# Antibody variants against a bacterial HTH HARE-type domain

The target was a bacterial HTH HARE-type domain-containing protein. Its site comprised a loop bearing a proline and a glutamate, the end of the preceding helix, and nearby strands with lysines and hydrophobic side chains. The binder was an antibody Fv.

Target sequence: MDIKEKSIYAVSLLKEAILEVIKQNPEGIINNEIARLLKLESDFEGNQKNYLSWSVVGLLVNEGKVKYKKVGSRKLYFIG

Starting heavy and light chains: VH: QVQLVQSGAEVKKPGASVKVSCKAFGYNFTDGLMQWVRQAPGQGLEWVGWIYLDDGVTNYAQKFQGRVTMTRDTSISTAYMELSRLRSDDTAVYYCARYLLEEGYTYIWGQGTMVTVSS VL: DIQMTQSPSSVSASVGDRVTIACRASESNELFTNWYQQRPGKAPQLLIFAADLLQSGVPSRFSGSGSGTDFTLTINSLQPEDFATYYCQQTVSGRWTFGGGTKLEIK

The predicted pose of the binder on its target:
Amino acid sequence: MDIKEKSIYAVSLLKEAILEVIKQNPEGIINNEIARLLKLESDFEGNQKNYLSWSVVGLLVNEGKVKYKKVGSRKLYFIG
Amino acid sequence: QVQLVQSGAEVKKPGASVKVSCKAFGYNFTDGLMQWVRQAPGQGLEWVGWIYLDDGVTNYAQKFQGRVTMTRDTSISTAYMELSRLRSDDTAVYYCARYLLEEGYTYIWGQGTMVTVSS
Amino acid sequence: DIQMTQSPSSVSASVGDRVTIACRASESNELFTNWYQQRPGKAPQLLIFAADLLQSGVPSRFSGSGSGTDFTLTINSLQPEDFATYYCQQTVSGRWTFGGGTKLEIK
Repeated sequence: MDIKEKSIYAVSLLKEAILEVIKQNPEGIINNEIARLLKLESDFEGNQKNYLSWSVVGLLVNEGKVKYKKVGSRKLYFIG
Repeated sequence: QVQLVQSGAEVKKPGASVKVSCKAFGYNFTDGLMQWVRQAPGQGLEWVGWIYLDDGVTNYAQKFQGRVTMTRDTSISTAYMELSRLRSDDTAVYYCARYLLEEGYTYIWGQGTMVTVSS
Repeated sequence: DIQMTQSPSSVSASVGDRVTIACRASESNELFTNWYQQRPGKAPQLLIFAADLLQSGVPSRFSGSGSGTDFTLTINSLQPEDFATYYCQQTVSGRWTFGGGTKLEIK
């Protein structure tokens, strides 16, 4: 598998895992909890918390597989 | 507008089973989940479980595991809750409730179904 | 599963009074902490979601507060239609836990 194929495959696995976690939380889930449950926690420079999982969630939203709703200042994610 | 209409009151003997229906009226029956809650006379609300309406995946309260079965029939927009091996302390009003994703942070509740278990 | 302790179990009050109902959860879950009103013979109705956000159409005399594991519902200046039973509720993975309820009765 070449390096481009590896990156596509890795992202597909992350999408699969994130979709499963979102489905297991049918009344919504926030990105920080997705990261915690999947051991994807990240924090760059102390102020970029969980951007890894959030970026992949964003891909799923753009694909129409996940939707969200704002509750207060938070985004709750749902199967789309 | 979304509305949930439940089946009528039931009287059962101990050891029997009951199956309560909850028919949805509105656009996206398979979008989301249906919750089931019961309330014994003069008592509080007790969660029974949920069913995810597009694929039938279920999640039950531990107290009901092994006695409750939730199903749905998407062709008639109806969810079902079946409770087996009934005993007198299963006497309650049983409610279905639907989470309305497009409307955000609300549930639409059925009118309730009284189930009476007596000898 | 979360355990929820609600107090008091009943309260007797007059029209115009201020009433506070408390709920303690075994775990912190502010985003998924809700309050319901149930009138006799009716299904419950959502009043407060995410601990302190009013549901659409709910009068401003209702307010919710709390963080961590301690939550309150406050009703300012009780009206006759407020005499009902109130439940706190939390949800985790769609699994619901209700408090034991607080019956609000006219004095």

All structures and binding outcomes described here were computed rather than measured. Residues are numbered sequentially along each chain, not by an antibody numbering scheme.

## 1. Light-chain Leu31, Ser93 and Gly94

The starting design, serving as the current lead, received three light-chain replacements: valine in place of Leu31, histidine in place of Ser93 and phenylalanine in place of Gly94. Leu31 had rested against target Val71 and Leu76, Ser93 had hydrogen-bonded to Asn25, and Gly94 had grazed Pro26 and Glu27.

The combination was predicted to weaken binding. No reliable model of the complex emerged, so contacts could not explain the loss.

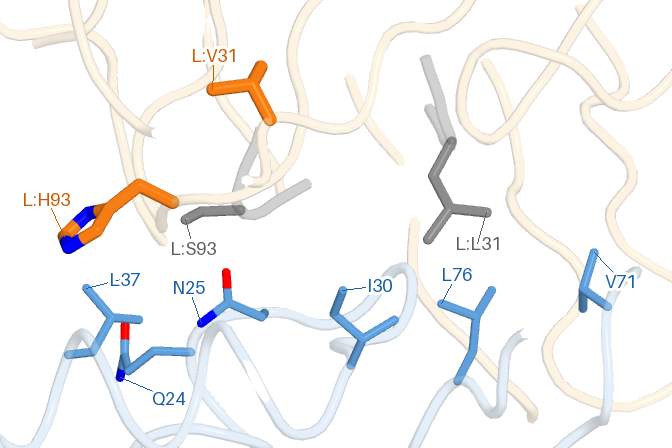
Light-chain histidine in place of Ser93 and valine in place of Leu31 near target Asn25, Val71 and Leu76, with old side chains gray, new ones orange and target residues blue. Throughout, dashed lines are the polar contacts of just the one model drawn; the discussion ignores those that don't recur across predictions.

## 2. Heavy-chain Tyr99

This step put leucine in place of heavy-chain Tyr99, a CDR-H3 residue that had lain against target Glu27.

The variant came out ahead in the prediction and became the current lead. Leucine only brushed target Pro26, Glu27 and Phe78, but heavy-chain Tyr105 gained a hydrogen bond to the Glu27 backbone. The smaller side chain may have let CDR-H3 settle better against the target loop.

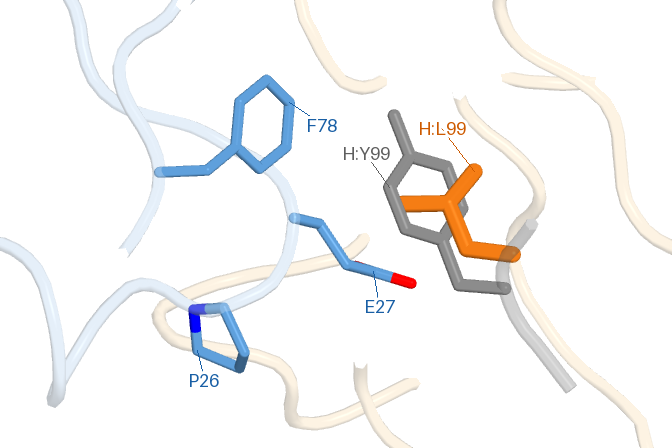
Leucine in place of heavy-chain Tyr99, with target Pro26, Glu27 and Phe78.

## 3. Heavy-chain Asp31, Tyr105 and Tyr107

The heavy chain received tyrosine in place of Asp31, phenylalanine in place of Tyr105 and arginine in place of Tyr107. Asp31, in CDR-H1, had formed a salt bridge with target Lys67. In CDR-H3, Tyr105 had hydrogen-bonded to the target Glu27 backbone and contacted Val71 and Leu76, while Tyr107 had hydrogen-bonded to Glu27 and lain against it.

Predicted binding weakened. Arg107 formed a salt bridge with target Glu27, but Tyr31 found no steady partner and Phe105 kept only the Leu76 contact. The lost polar interactions may have outweighed the gains, although no replacement was isolated.

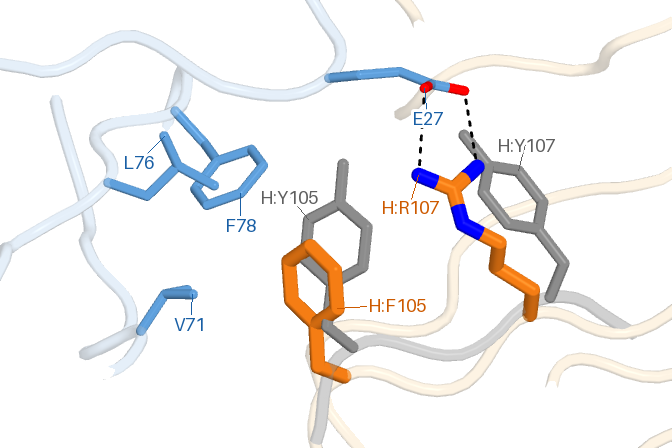
Heavy-chain phenylalanine in place of Tyr105 and arginine in place of Tyr107, with target Glu27, Val71, Leu76 and Phe78.

## 4. Heavy-chain Tyr107

Asparagine was tried in place of heavy-chain Tyr107, which had met target Glu27 through both packing and a hydrogen bond.

This variant fell far behind in the prediction and could not be placed confidently on the target. Asparagine can donate hydrogen bonds, but it may have been too short to reach the glutamate.

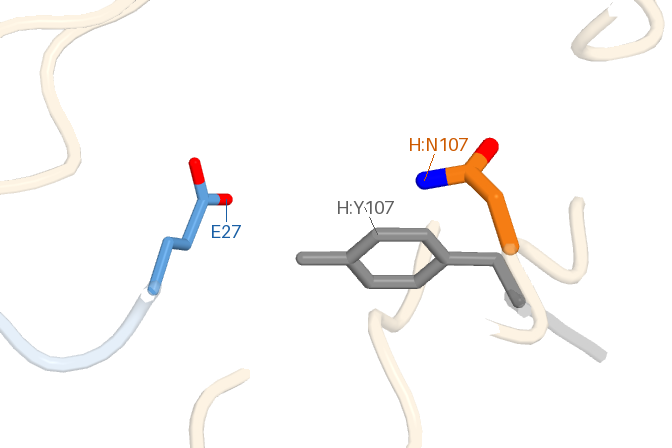
Asparagine in place of heavy-chain Tyr107, with target Glu27.

## 5. Light-chain Ser93

In CDR-L3, glycine was put in place of light-chain Ser93, a hydrogen-bond partner of target Asn25.

Predicted binding was essentially unchanged, and the current lead kept serine. Glycine merely skimmed target Gln24, Asn25 and Pro26, suggesting that the serine's hydrogen bond had contributed little.

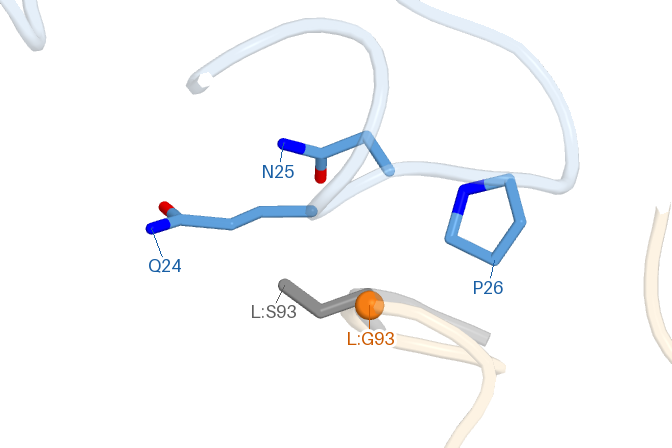
Glycine in place of light-chain Ser93, with target Gln24, Asn25 and Pro26.

## 6. Light-chain Gly94

This step introduced glutamate in place of light-chain Gly94, which had made glancing contact with target Pro26 and Glu27.

The replacement was predicted to weaken binding greatly, and it yielded no dependable structure. A side chain here may have crowded the target loop, and a negative one could also have repelled Glu27.

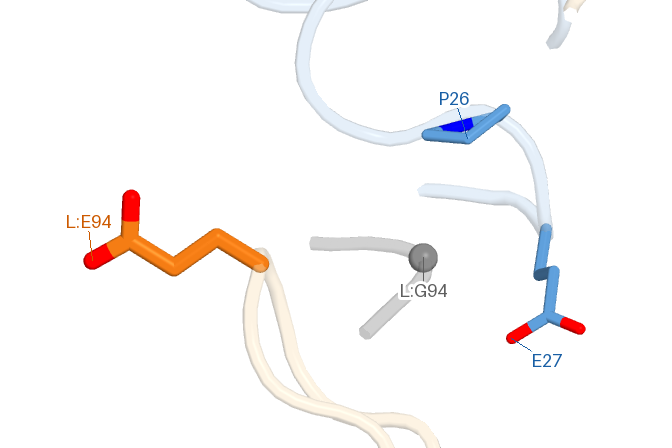
Glutamate in place of light-chain Gly94, overlaid on the earlier design's pose beside target Pro26 and Glu27.

## 7. Heavy-chain Tyr52 and Tyr107, light-chain Ser93

Isoleucine in place of heavy-chain Tyr52 and arginine in place of heavy-chain Tyr107 were combined with lysine in place of light-chain Ser93. Tyr52, in CDR-H2, had hydrogen-bonded to the target Lys23 backbone and leaned on Lys23 and Pro26. Tyr107 had engaged target Glu27, and Ser93 target Asn25.

The trio came out behind in the prediction. Arg107 paired with Glu27, but Ile52 made no lasting contact, Lys93 made only faint ones, and heavy-chain Asp55 lost its salt bridge to target Lys23. A loosened hold on the helix end was one plausible cause.

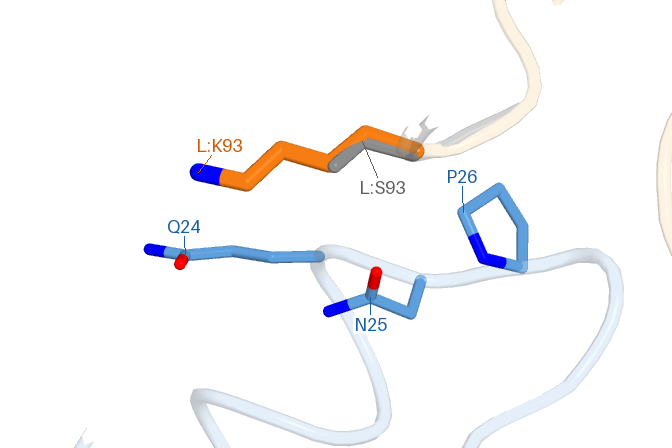
Lysine in place of light-chain Ser93, with target Gln24, Asn25 and Pro26.

## 8. Heavy-chain Tyr105 and Tyr107, light-chain Ser93

The heavy chain took phenylalanine in place of Tyr105 and leucine in place of Tyr107, and the light chain threonine in place of Ser93. The old residues had hydrogen-bonded to the target's Glu27 backbone, Glu27 side chain and Asn25, respectively.

Much weaker binding was predicted, with no trustworthy arrangement of the complex. Removing two hydroxyl groups directed at Glu27 may have been responsible, though the individual effects were unresolved.

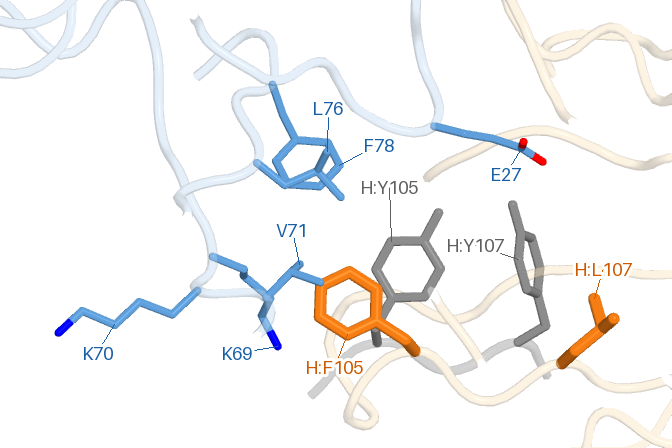
Heavy-chain phenylalanine in place of Tyr105 and leucine in place of Tyr107, with target Glu27, Val71, Leu76 and Phe78.

## 9. Heavy-chain Tyr52

Glutamine was tried in place of heavy-chain Tyr52, which had contacted target Lys23 and Pro26 and hydrogen-bonded to the Lys23 backbone.

The prediction put this variant behind the current lead. Glutamine scarcely reached Pro26, the antibody shifted, and the salt bridges from heavy-chain Asp31 and Asp55 to target Lys67 and Lys23 disappeared. Together with step 7, this suggested that the tyrosine helped position the heavy chain.

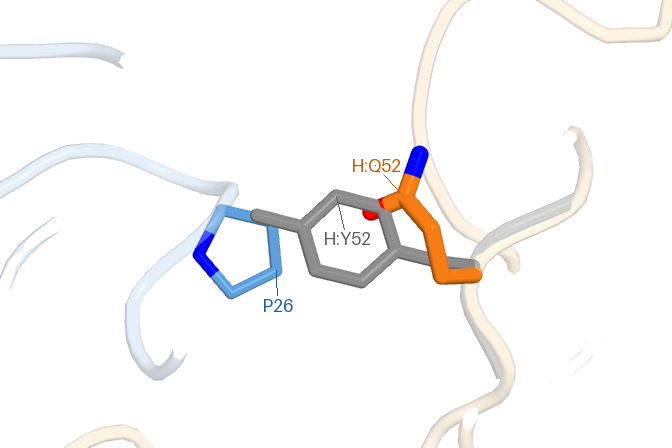
Glutamine in place of heavy-chain Tyr52 near target Pro26, with the old binder overlaid on the new pose.

## 10. Heavy-chain Leu33

In CDR-H1, methionine went in place of heavy-chain Leu33, which had sat against target Pro26.

The replacement was predicted to strengthen binding and was carried forward. Methionine touched the same proline, so the contacts did not explain the gain, though its flexible side chain may have fitted the ring more closely.

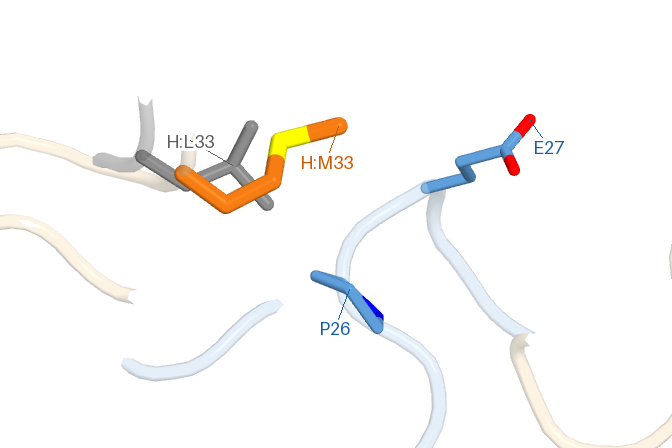
Methionine in place of heavy-chain Leu33, with target Pro26 and Glu27.

## 11. Heavy-chain Met33 and Tyr107, light-chain Phe49

This step combined tyrosine in place of heavy-chain Met33, arginine in place of heavy-chain Tyr107 and isoleucine in place of light-chain framework residue Phe49. The old side chains had packed against target Pro26, Glu27 and Val71, respectively.

The variant came out far ahead in the prediction, and all three replacements entered the current lead. Tyr33 kept the Pro26 contact and added a hydrogen bond to the target Lys23 backbone, Arg107 formed a salt bridge with Glu27, and Ile49 hardly met Val71. Heavy-chain Gln35 and Tyr105 also gained hydrogen bonds to Glu27. Tyr33 plausibly helped by offering both a ring and a hydroxyl group, but its share was not isolated.

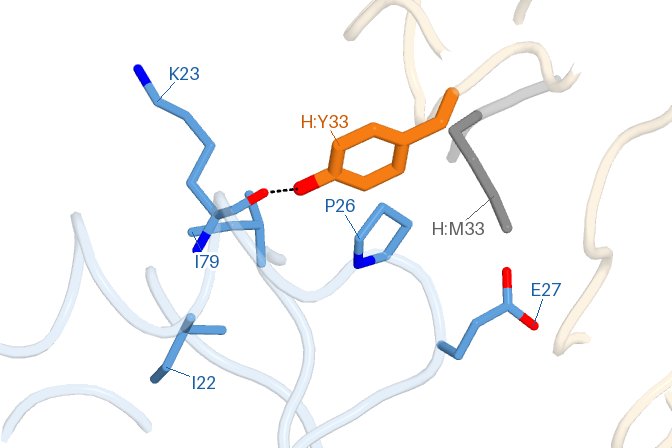
Tyrosine in place of heavy-chain Met33, with target Ile22, Lys23, Pro26, Glu27 and Ile79.

## 12. Heavy-chain Trp50

Valine was put in place of heavy-chain Trp50, a CDR-H2 residue that had pressed against target Gln24 and Pro26.

Predicted binding dropped sharply. Valine made no consistent target contact, and heavy-chain Asp31, Tyr33 and Gln35 lost their polar links to target Lys67, Lys23 and Glu27, although other hydrogen bonds to Glu27 appeared. The broad indole ring probably supported the target loop across a gap that valine could not span.

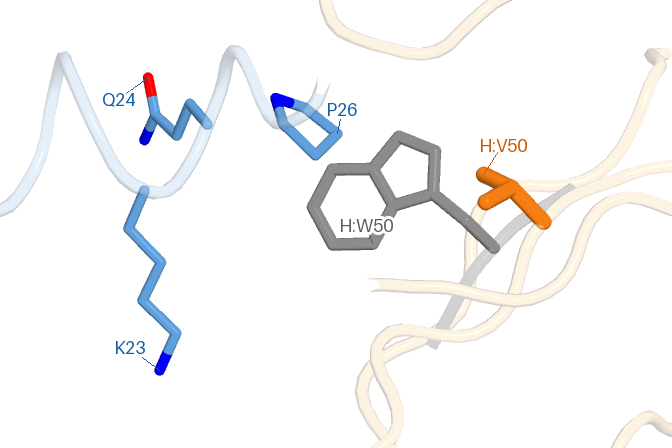
Valine in place of heavy-chain Trp50, with target Lys23, Gln24 and Pro26.

## 13. Heavy-chain Arg107

This step placed glycine in place of heavy-chain Arg107, the salt-bridge partner of target Glu27.

The variant finished far behind in the prediction. Glycine had no stable contact with the target, heavy-chain Leu101 left target Phe78, and heavy-chain Tyr105 lost its bond to the Glu27 backbone. Besides removing the salt bridge, glycine may have loosened CDR-H3.

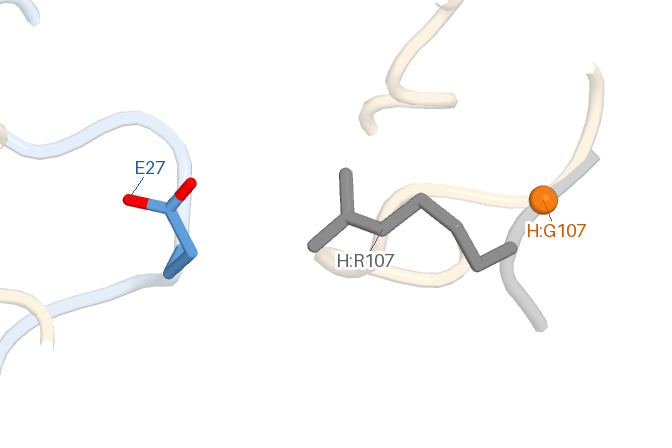
Glycine in place of heavy-chain Arg107, with target Glu27.

## 14. Heavy-chain Asp31

Glutamate was introduced in place of heavy-chain Asp31, which had paired with target Lys67.

The two designs were about level in the prediction, so aspartate stayed. Glutamate preserved the salt bridge, presumably because the flexible lysine could accommodate either length of acidic side chain.

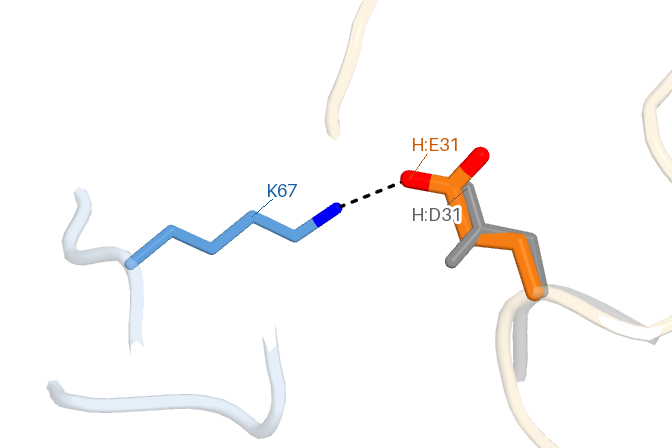
Glutamate in place of heavy-chain Asp31, with target Lys67.

## 15. Heavy-chain Arg107

Tyrosine, the starting residue, was put in place of heavy-chain Arg107, which had formed a salt bridge with target Glu27.

No appreciable change in binding was predicted, and the current lead retained arginine. Tyrosine lay against Glu27 and hydrogen-bonded to it, and light-chain Trp96 gained a hydrogen bond to the same residue. Either long donor therefore seemed adequate, implying that the gain in step 11 owed more to one or both of the other replacements.

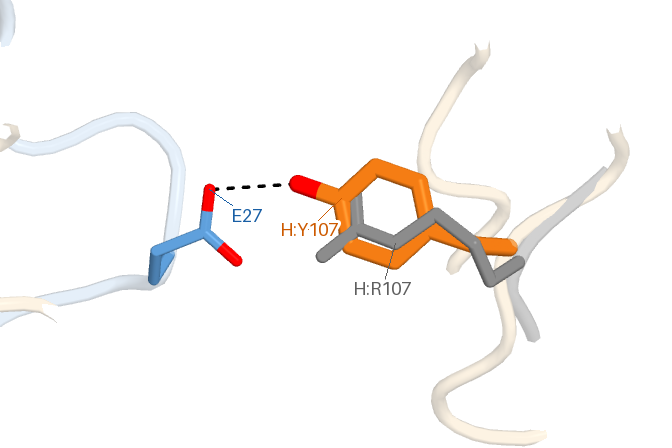
Tyrosine in place of heavy-chain Arg107, with target Glu27.

## The best design and the target's preferences

The design from step 11 was the best overall and came out far ahead of the start in the prediction. It differed from the start by heavy-chain Tyr33, Leu99 and Arg107 and light-chain Ile49, and its interface was modelled with confidence.

Final heavy and light chains: VH: QVQLVQSGAEVKKPGASVKVSCKAFGYNFTDGYMQWVRQAPGQGLEWVGWIYLDDGVTNYAQKFQGRVTMTRDTSISTAYMELSRLRSDDTAVYYCARLLLEEGYTRIWGQGTMVTVSS VL: DIQMTQSPSSVSASVGDRVTIACRASESNELFTNWYQQRPGKAPQLLIIAADLLQSGVPSRFSGSGSGTDFTLTINSLQPEDFATYYCQQTVSGRWTFGGGTKLEIK

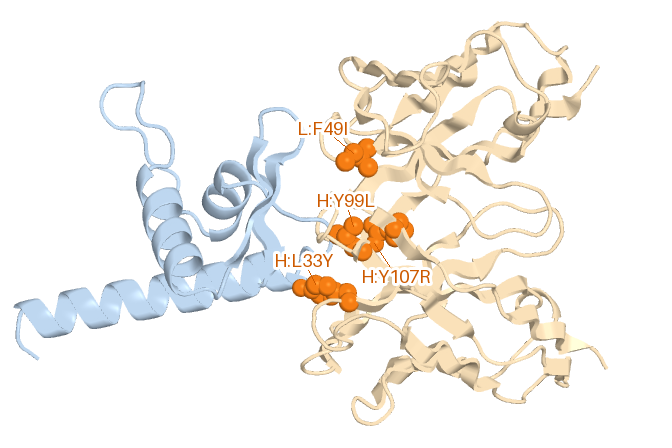
The whole final complex, with the target pale blue, the binder pale orange and side chains that differ from the start as orange spheres.

The predictions favored a binder that surrounded target Glu27 with hydrogen-bond donors. Heavy-chain position 107 needed a long one, arginine or tyrosine, and was joined by heavy-chain Gln35 and Tyr105, while light-chain Phe32, Thr91 and Trp96 supplied packing. Nearby, leucine was preferred to tyrosine at heavy-chain position 99.

Around target Lys23, Gln24 and Pro26, the favored arrangement was an aromatic cluster of heavy-chain Tyr33, Trp50 and Tyr52. Acidic residues at heavy-chain positions 31 and 55 met target Lys67 and Lys23, with either aspartate or glutamate serving at 31. Heavy-chain Leu101 and light-chain Leu31 covered target Phe78 and Leu76, although neither was tested alone.

The predictions argued against short side chains at heavy-chain position 107, against giving up the rings at heavy-chain positions 50 and 52, and against glutamate in place of light-chain Gly94. Removing the hydroxyl group of heavy-chain Tyr105 also looked unfavorable, but was tried only in combinations. Light-chain Ser93, by contrast, could lose its side chain at little predicted cost.